An aspartate in a surface loop of acyl carrier protein, with glutamates close by, marks the acidic patch that this antibody Fv faces. The structures and binding changes described here are all computed predictions, and none has been measured.

Target sequence: MASVEEKVKQIIVEQLGVDEGEVTPNASFVDDLGADSLDTVELVMAFEEAFEIEIPDEDAEKIRTVKDAVDYITAHAKGGK

Starting Fv: VH: QVQLQESGPGLVKPSETLSLTCTVSGFSVGKNTWHWVRQAPGKGLEWLGVIFKTGRTNYNTPFTSRLTISVDTSKNQFSLKLSSVTAADTAVYYCAREDDGPFDHWGQGTLVTVSS VL: EIVLTQSPDFQSVTPKEKVTITCRASQSIDSYLHWYQQKPDQSPKLLIKHASELASGIPSRFSGSGSGTDFTLTINSLEAEDAATYYCQQSYSLMKTFGQGTKLEIK

Co-folded model of the target and the binder:
């Protein structure tokens, strides 16, 4: 069973077209992984779909690194419970 | 069988550009992640930078203005150029492959001396 | 920048003894910590990946443990060939860093 970390990494690789080696825990989506504003919106939507959660805009603004995403999803997985 | 081999001039004059090439066999240079690491005589390992499969690079902060890492897929090589060198750049230079974090394959290293 | 501090800097050891080397990170790096062995005039050689996973071809007397900020490399029955300098390296960040090294010599 793939961990939250493994699934998040795979989604980032697919959505951003980056190398798995670029997806380090403290990598910034914008500064390190080259995401623009559209990419970040699409990435958040992909996380919502894959983990069946809702990410409010105010929370999405705080998700700037790979680790931010993993931590958020770990806390909210399975319908935001 | 993976092999990495550094090549280039062993002596470089101050203010000039240090230029090294890593020749790769056993792996496609375009399908892997490559690093340069150096070691000044008697000192520890210092990470210089990386080039990813995507062609993107990331350089250690002190070197961002002087360092260029590039790939030549036709020759299965990747390269390092370090401009404006001083005696502080005298070191053994290693090329290395990353496998999901650690560097699992290293070249033999080549000593580059910066001297007048 | 993530600073890795190794301890001790130098250790003189007797064959067959258990040797412990530590690496402390300036912030949590989860398990993104790797260990290398470097013998004189040789390239570094990967020993341990991801804190505790033994690299291919490495003798089982080597082991690694830890997570977060405190990591340990253990050599469970030292052999003469283990005289070398050992480095930890983190891959938690895109900017990689190494510890300053720990030199082991055989008495």

Residues are numbered sequentially along each chain, not by an antibody scheme. Each mutant is compared with the parent sequence, the best design up to that point.

## Heavy-chain Phe52

Problem: What happens on changing heavy-chain phenylalanine 52 to tyrosine, in CDR-H2?

Solution: Predicted binding is essentially unchanged, and the parent sequence stays. Either ring rests against target Asp19, Gly21 and Glu22, and the added hydroxyl finds no hydrogen-bond partner on the target. Next door, heavy-chain Lys53 loses its backbone hydrogen bond to target Asp19.

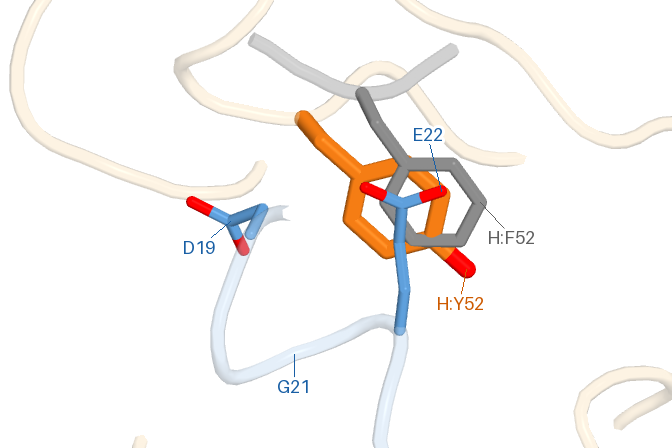
Heavy-chain phenylalanine 52 (gray) to tyrosine (orange), with target Asp19, Gly21 and Glu22 in blue. Each close-up shows one of several predicted models, with close polar atoms joined by dashes; the discussion ignores those that don't recur across predictions.

## Heavy-chain Thr33

Problem: How does heavy-chain threonine 33 to lysine, in CDR-H1, fare?

Solution: Predicted binding is much weaker, so the mutation is dropped. Threonine hydrogen-bonds to target Asp19, while the lysine mutant cannot be placed reliably on the target. A positive charge might seem to suit this patch, but the position may lack room for a long, charged side chain.

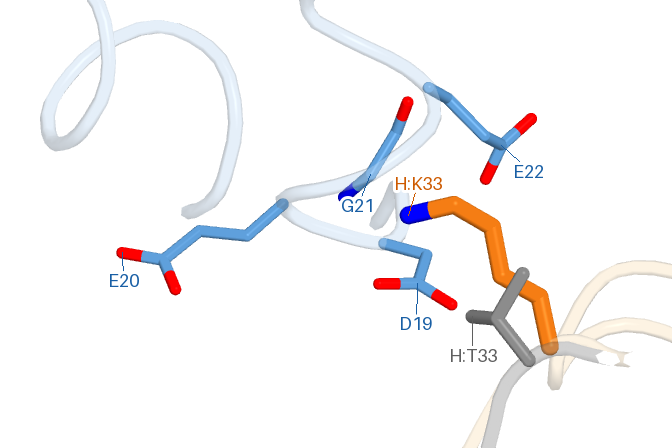
Heavy-chain threonine 33 to lysine, overlaid on the parent's pose, with target Asp19, Glu20, Gly21 and Glu22.

## Light-chain Tyr92, Ser93 and Leu94

Problem: What follows from changing light-chain tyrosine 92 to threonine, serine 93 to threonine and leucine 94 to tryptophan, all in CDR-L3?

Solution: The mutant scores far below the parent sequence and is discarded. Light-chain Tyr92 lies against target Pro25, Asn26 and Lys67, Ser93 grazes target Thr24 and Asn26, and Leu94 meets target Glu22, Thr24 and Asp32. No dependable bound structure emerges for the mutant. Lost packing at 92 or crowding at 94 is plausible, but the mutations cannot be separated.

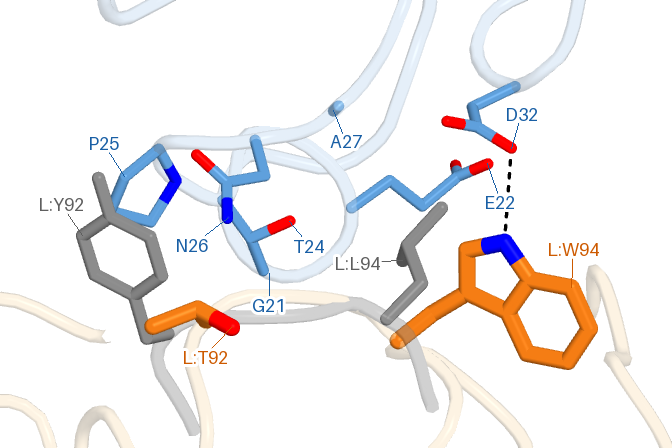
Light-chain tyrosine 92 to threonine and leucine 94 to tryptophan, near target Glu22, Thr24, Pro25, Asn26 and Asp32.

## Light-chain Lys96

Problem: What is the effect of light-chain lysine 96 to arginine, in CDR-L3?

Solution: Predicted binding is about the same, so lysine remains. Lysine brushes target Thr24, and arginine adds only a glancing contact with target Gly21. Light-chain Leu94 gains a backbone hydrogen bond to target Thr24, while target Asp19 loses its packing with heavy-chain Phe52 and its hydrogen bonds with heavy-chain Thr33 and the Lys53 backbone. These shifts may offset one another.

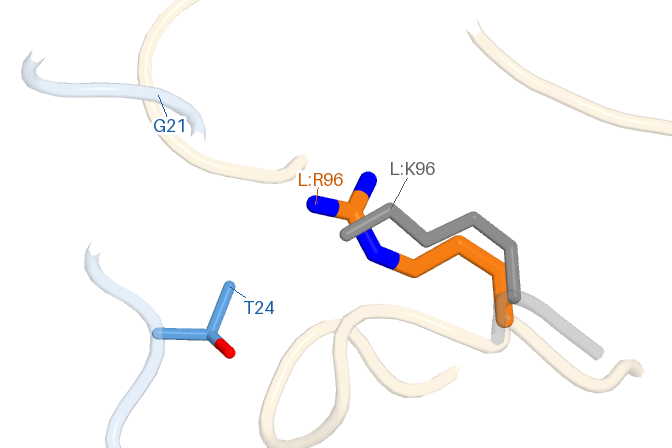
Light-chain lysine 96 to arginine, beside target Gly21 and Thr24.

## Light-chain Tyr92

Problem: How does light-chain tyrosine 92 to methionine compare with the parent sequence?

Solution: The two score about level, and tyrosine stays. Methionine covers the same target residues, Pro25, Asn26 and Lys67, suggesting that a large side chain can serve without a ring. Target Asn26 gains hydrogen bonds with light-chain Ser93 and, backbone to backbone, with Met92, but the heavy-chain Lys53 backbone lets go of target Asp19.

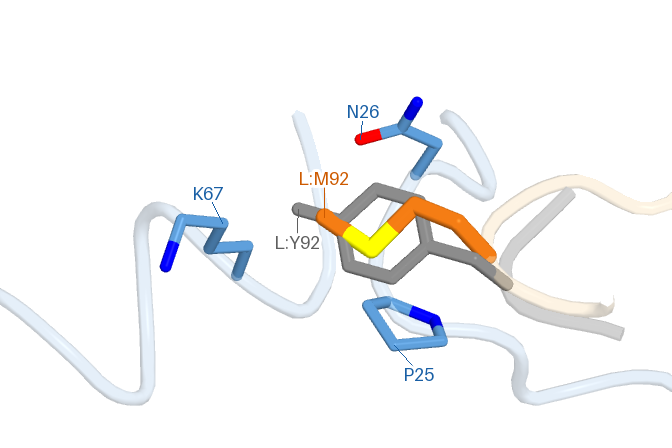
Light-chain tyrosine 92 to methionine, with target Pro25, Asn26 and Lys67.

## Heavy-chain Arg56

Problem: What comes of changing heavy-chain arginine 56 to lysine, in CDR-H2?

Solution: The mutation is computed to be roughly neutral and is not kept. Lysine preserves the salt bridge to target Glu22 and the hydrogen bond to the target Asp32 backbone, though not arginine's packing against Glu22. Heavy-chain Thr54 also loses its contact with target Val18 and its hydrogen bond to Glu22, at no evident cost.

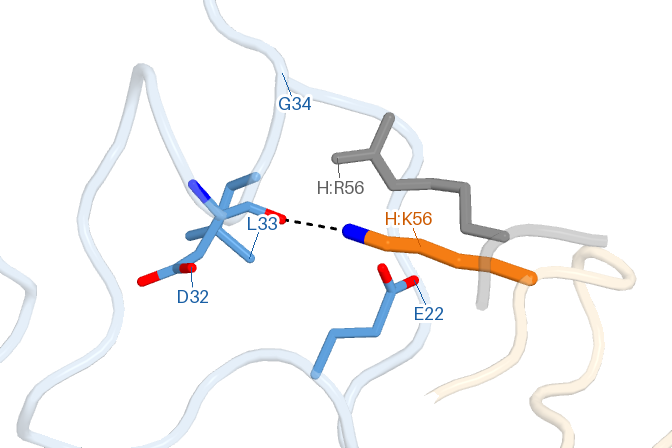
Heavy-chain arginine 56 to lysine, near target Glu22 and Asp32.

## Heavy-chain Phe52 with light-chain Tyr92 and Met95

Problem: What if heavy-chain phenylalanine 52 to tyrosine is combined with light-chain tyrosine 92 to phenylalanine and methionine 95 to leucine?

Solution: Predicted binding is effectively unchanged, and none is carried forward. Both rings keep their packing partners, and light-chain position 95, in CDR-L3, has no lasting target contact with either side chain. The backbone hydrogen bond from heavy-chain Lys53 to target Asp19 is again lost. The light-chain Tyr92 hydroxyl appears dispensable.

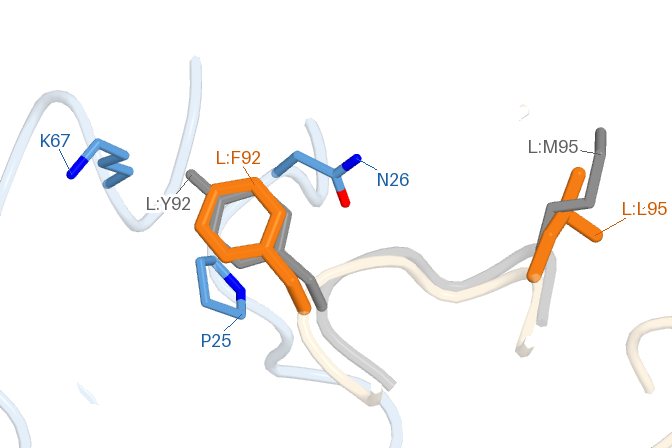
Light-chain tyrosine 92 to phenylalanine and methionine 95 to leucine, with target Pro25, Asn26 and Lys67.

## Heavy-chain Thr33 again

Problem: How does heavy-chain threonine 33 to isoleucine fare?

Solution: Predicted binding is stronger, and this mutant becomes the parent sequence. The hydrogen bond to target Asp19 gives way to packing against the same residue. Isoleucine is uncharged and beta-branched like threonine, and unlike lysine, so shape may matter more here than a polar bond.

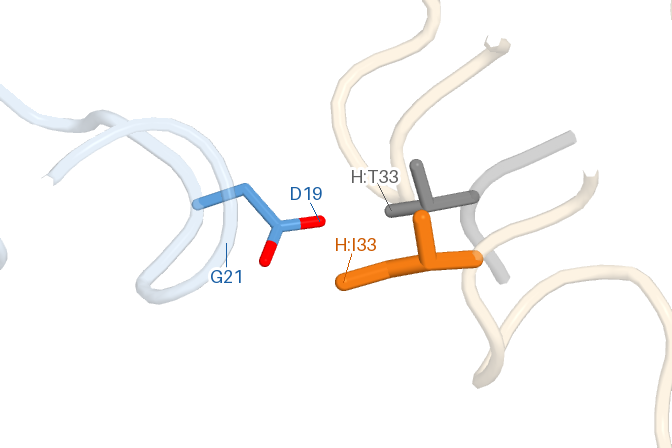
Heavy-chain threonine 33 to isoleucine, beside target Asp19 and Gly21.

## Heavy-chain Phe52 alongside Ile33

Problem: With Ile33 in place, what does heavy-chain phenylalanine 52 to arginine do?

Solution: Predicted binding is sharply reduced, so phenylalanine stays. Its ring lies across target Asp19, Gly21 and Glu22, whereas the arginine mutant has no trustworthy docked arrangement. Glycine leaves the target backbone exposed, and an aromatic face probably suits that surface better than a flexible, charged chain.

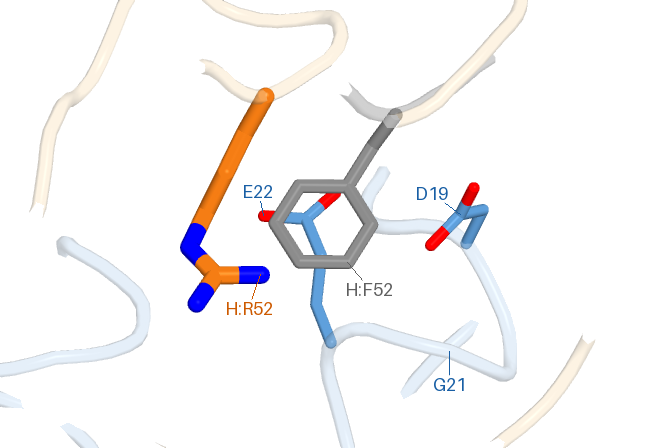
Heavy-chain phenylalanine 52 to arginine, with target Asp19, Gly21 and Glu22.

## Light-chain Ser93

Problem: What is the effect of light-chain serine 93 to aspartate?

Solution: The mutant scores about the same as the parent sequence, which is retained. Serine only skims target Thr24 and Asn26. Aspartate sits more closely against Asn26 but forms no hydrogen bond or salt bridge with the target, which may be why it adds little.

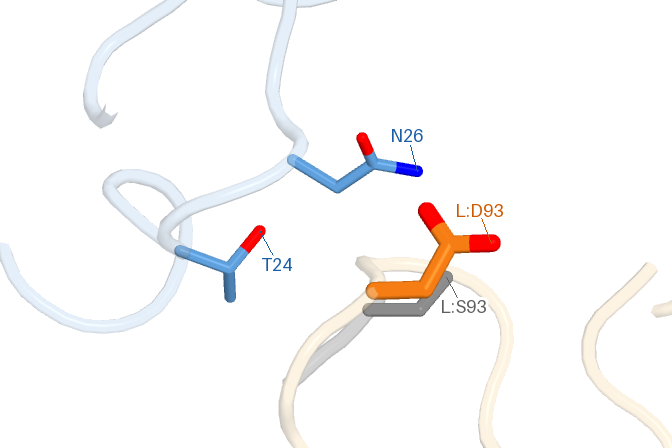
Light-chain serine 93 to aspartate, near target Thr24 and Asn26.

## Heavy-chain Arg56 again

Problem: What happens on changing heavy-chain arginine 56 to asparagine?

Solution: Predicted binding holds steady, and arginine remains. Asparagine still rests against target Glu22, with a hydrogen bond replacing the salt bridge, and no longer bonds to the target Asp32 backbone. Elsewhere, light-chain Tyr32 regains the hydrogen bond to target Glu5 seen in the starting design. A positive charge at 56 seems optional.

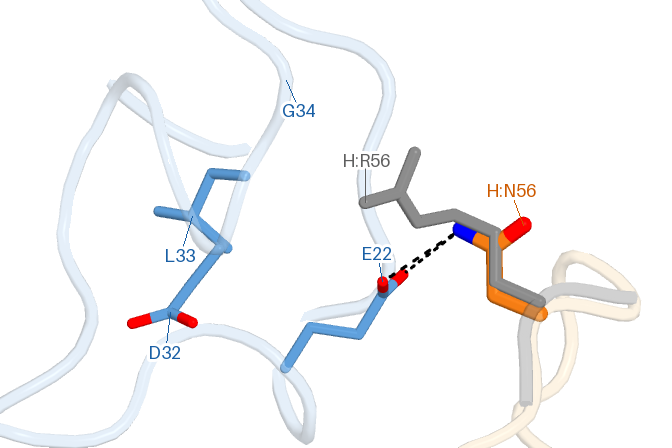
Heavy-chain arginine 56 to asparagine, near target Glu22 and Asp32.

## Heavy-chain Asn58 and Pro102 with light-chain Ala55

Problem: What follows from heavy-chain asparagine 58 to arginine (CDR-H2) and proline 102 to alanine (CDR-H3), together with light-chain alanine 55 to valine (CDR-L2)?

Solution: The combination is computed to be favorable, and all three enter the parent sequence. None of the original residues has a stable target contact. Heavy-chain Arg58 now hydrogen-bonds to the target Asp32 backbone, a bond that heavy-chain Arg56 gives up, while the other two positions still make no consistent contact. Arginine's reach may help, but no mutant isolates it, and indirect effects on the loops are also possible.

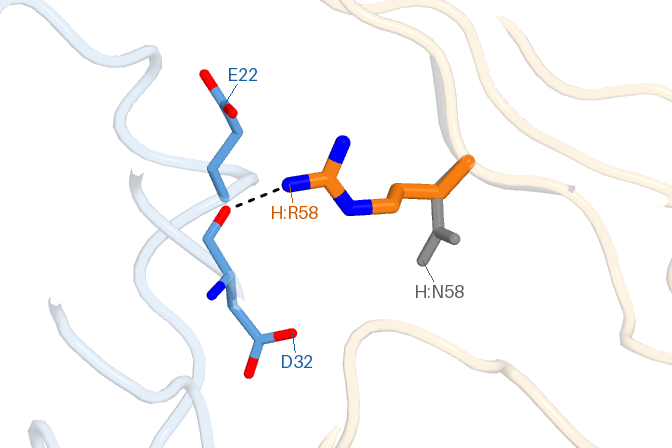
Heavy-chain asparagine 58 to arginine, with target Glu22 and Asp32.

## Heavy-chain Arg56 with light-chain Tyr32 and Leu94

Problem: What if heavy-chain arginine 56 to lysine is combined with light-chain tyrosine 32 to asparagine (CDR-L1) and leucine 94 to glutamine?

Solution: This set is computed to be strongly unfavorable and is dropped. In the parent sequence, heavy-chain Arg56 pairs with target Glu22, light-chain Tyr32 hydrogen-bonds to target Glu5 and leans on Pro25, and light-chain Leu94 covers target Glu22, Thr24 and Asp32. The mutant's placement is too uncertain to assign contacts. Since Lys56 alone is neutral in the starting design, suspicion falls on the two light-chain mutations, without singling out either.

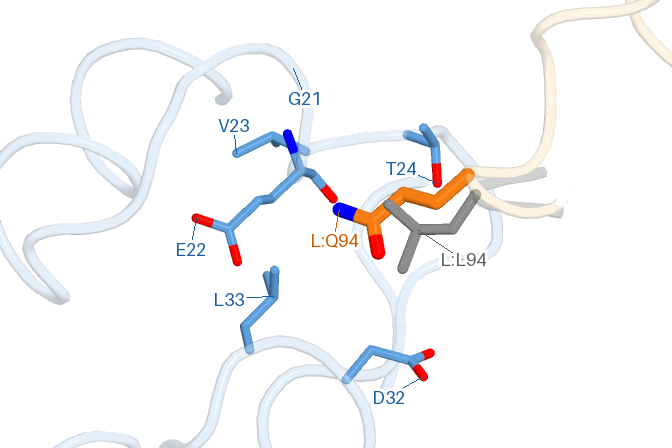
Light-chain leucine 94 to glutamine, overlaid on the parent's pose, near target Glu22, Thr24 and Asp32.

## Heavy-chain Phe52 alongside Arg58

Problem: How does heavy-chain phenylalanine 52 to arginine fare in the updated parent sequence?

Solution: Predicted binding is again far weaker, and the mutation is discarded. The parent's ring covers target Asp19, Gly21 and Glu22, while the mutant yields no convincing complex. The repeat suggests that charge cannot substitute for aromatic packing here.

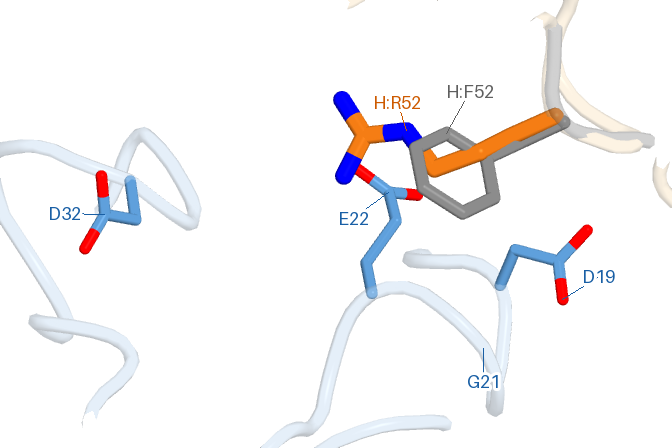
Heavy-chain phenylalanine 52 to arginine, overlaid on the parent's pose, with target Asp19, Gly21, Glu22 and Asp32.

## Heavy-chain Phe52 again

Problem: In that same parent sequence, what does heavy-chain phenylalanine 52 to tyrosine do?

Solution: Predicted binding is improved, and tyrosine is kept. Both rings meet target Asp19, Gly21 and Glu22, so their contacts do not explain the gain. The same mutation is neutral in the starting design, where it costs the heavy-chain Lys53 backbone its hydrogen bond to target Asp19. Here that bond survives, hinting that the intervening mutations help accommodate tyrosine.

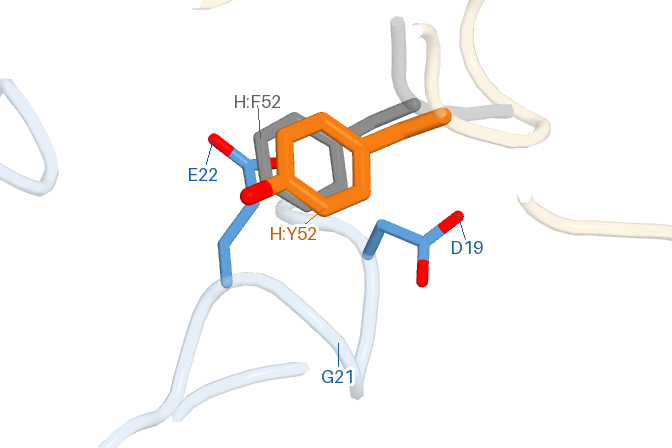
Heavy-chain phenylalanine 52 to tyrosine, beside target Asp19, Gly21 and Glu22.

## The resulting design

Best design overall: VH: QVQLQESGPGLVKPSETLSLTCTVSGFSVGKNIWHWVRQAPGKGLEWLGVIYKTGRTRYNTPFTSRLTISVDTSKNQFSLKLSSVTAADTAVYYCAREDDGAFDHWGQGTLVTVSS VL: EIVLTQSPDFQSVTPKEKVTITCRASQSIDSYLHWYQQKPDQSPKLLIKHASELVSGIPSRFSGSGSGTDFTLTINSLEAEDAATYYCQQSYSLMKTFGQGTKLEIK

It carries heavy-chain Ile33, Tyr52, Arg58 and Ala102, plus light-chain Val55. Its predicted binding is far stronger than that of the starting design, with moderate confidence in the modelled interface.

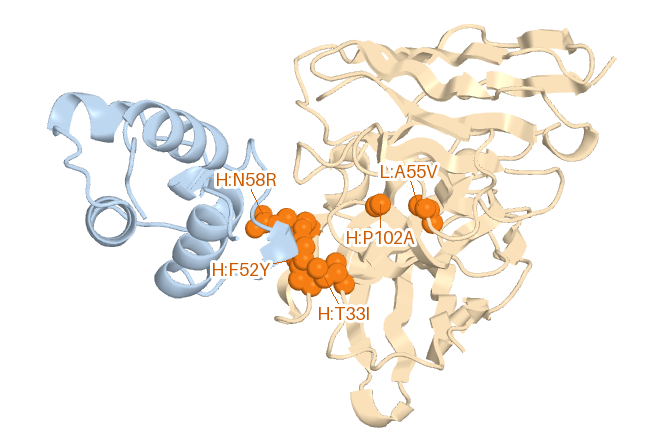
The whole final complex, with the target pale blue, the Fv pale orange and the side chains that differ from the start as orange spheres.

## What this target wants

The predictions favor uncharged packing against target Asp19, Gly21 and Glu22, with isoleucine at heavy-chain 33 and an aromatic ring at heavy-chain 52, preferably tyrosine in the final background. Positive charges fit around this pair. Heavy-chain Lys53 forms salt bridges with target Asp19 and Glu20, and heavy-chain Arg56 and Arg58 with target Glu22, although position 56 also tolerates lysine or asparagine in earlier backgrounds.

On the light chain, the predictions favor keeping a large side chain at 92 (tyrosine, phenylalanine or methionine) over target Pro25, Asn26 and Lys67. Light-chain Tyr32 and Leu94 supply further packing, and light-chain Asp30 pairs with target Lys67.

They argue against lysine at heavy-chain 33 and arginine at heavy-chain 52, however acidic the surroundings. They also disfavor the combinations that sharply change the size or polarity of light-chain Leu94 along with Tyr32 or Tyr92.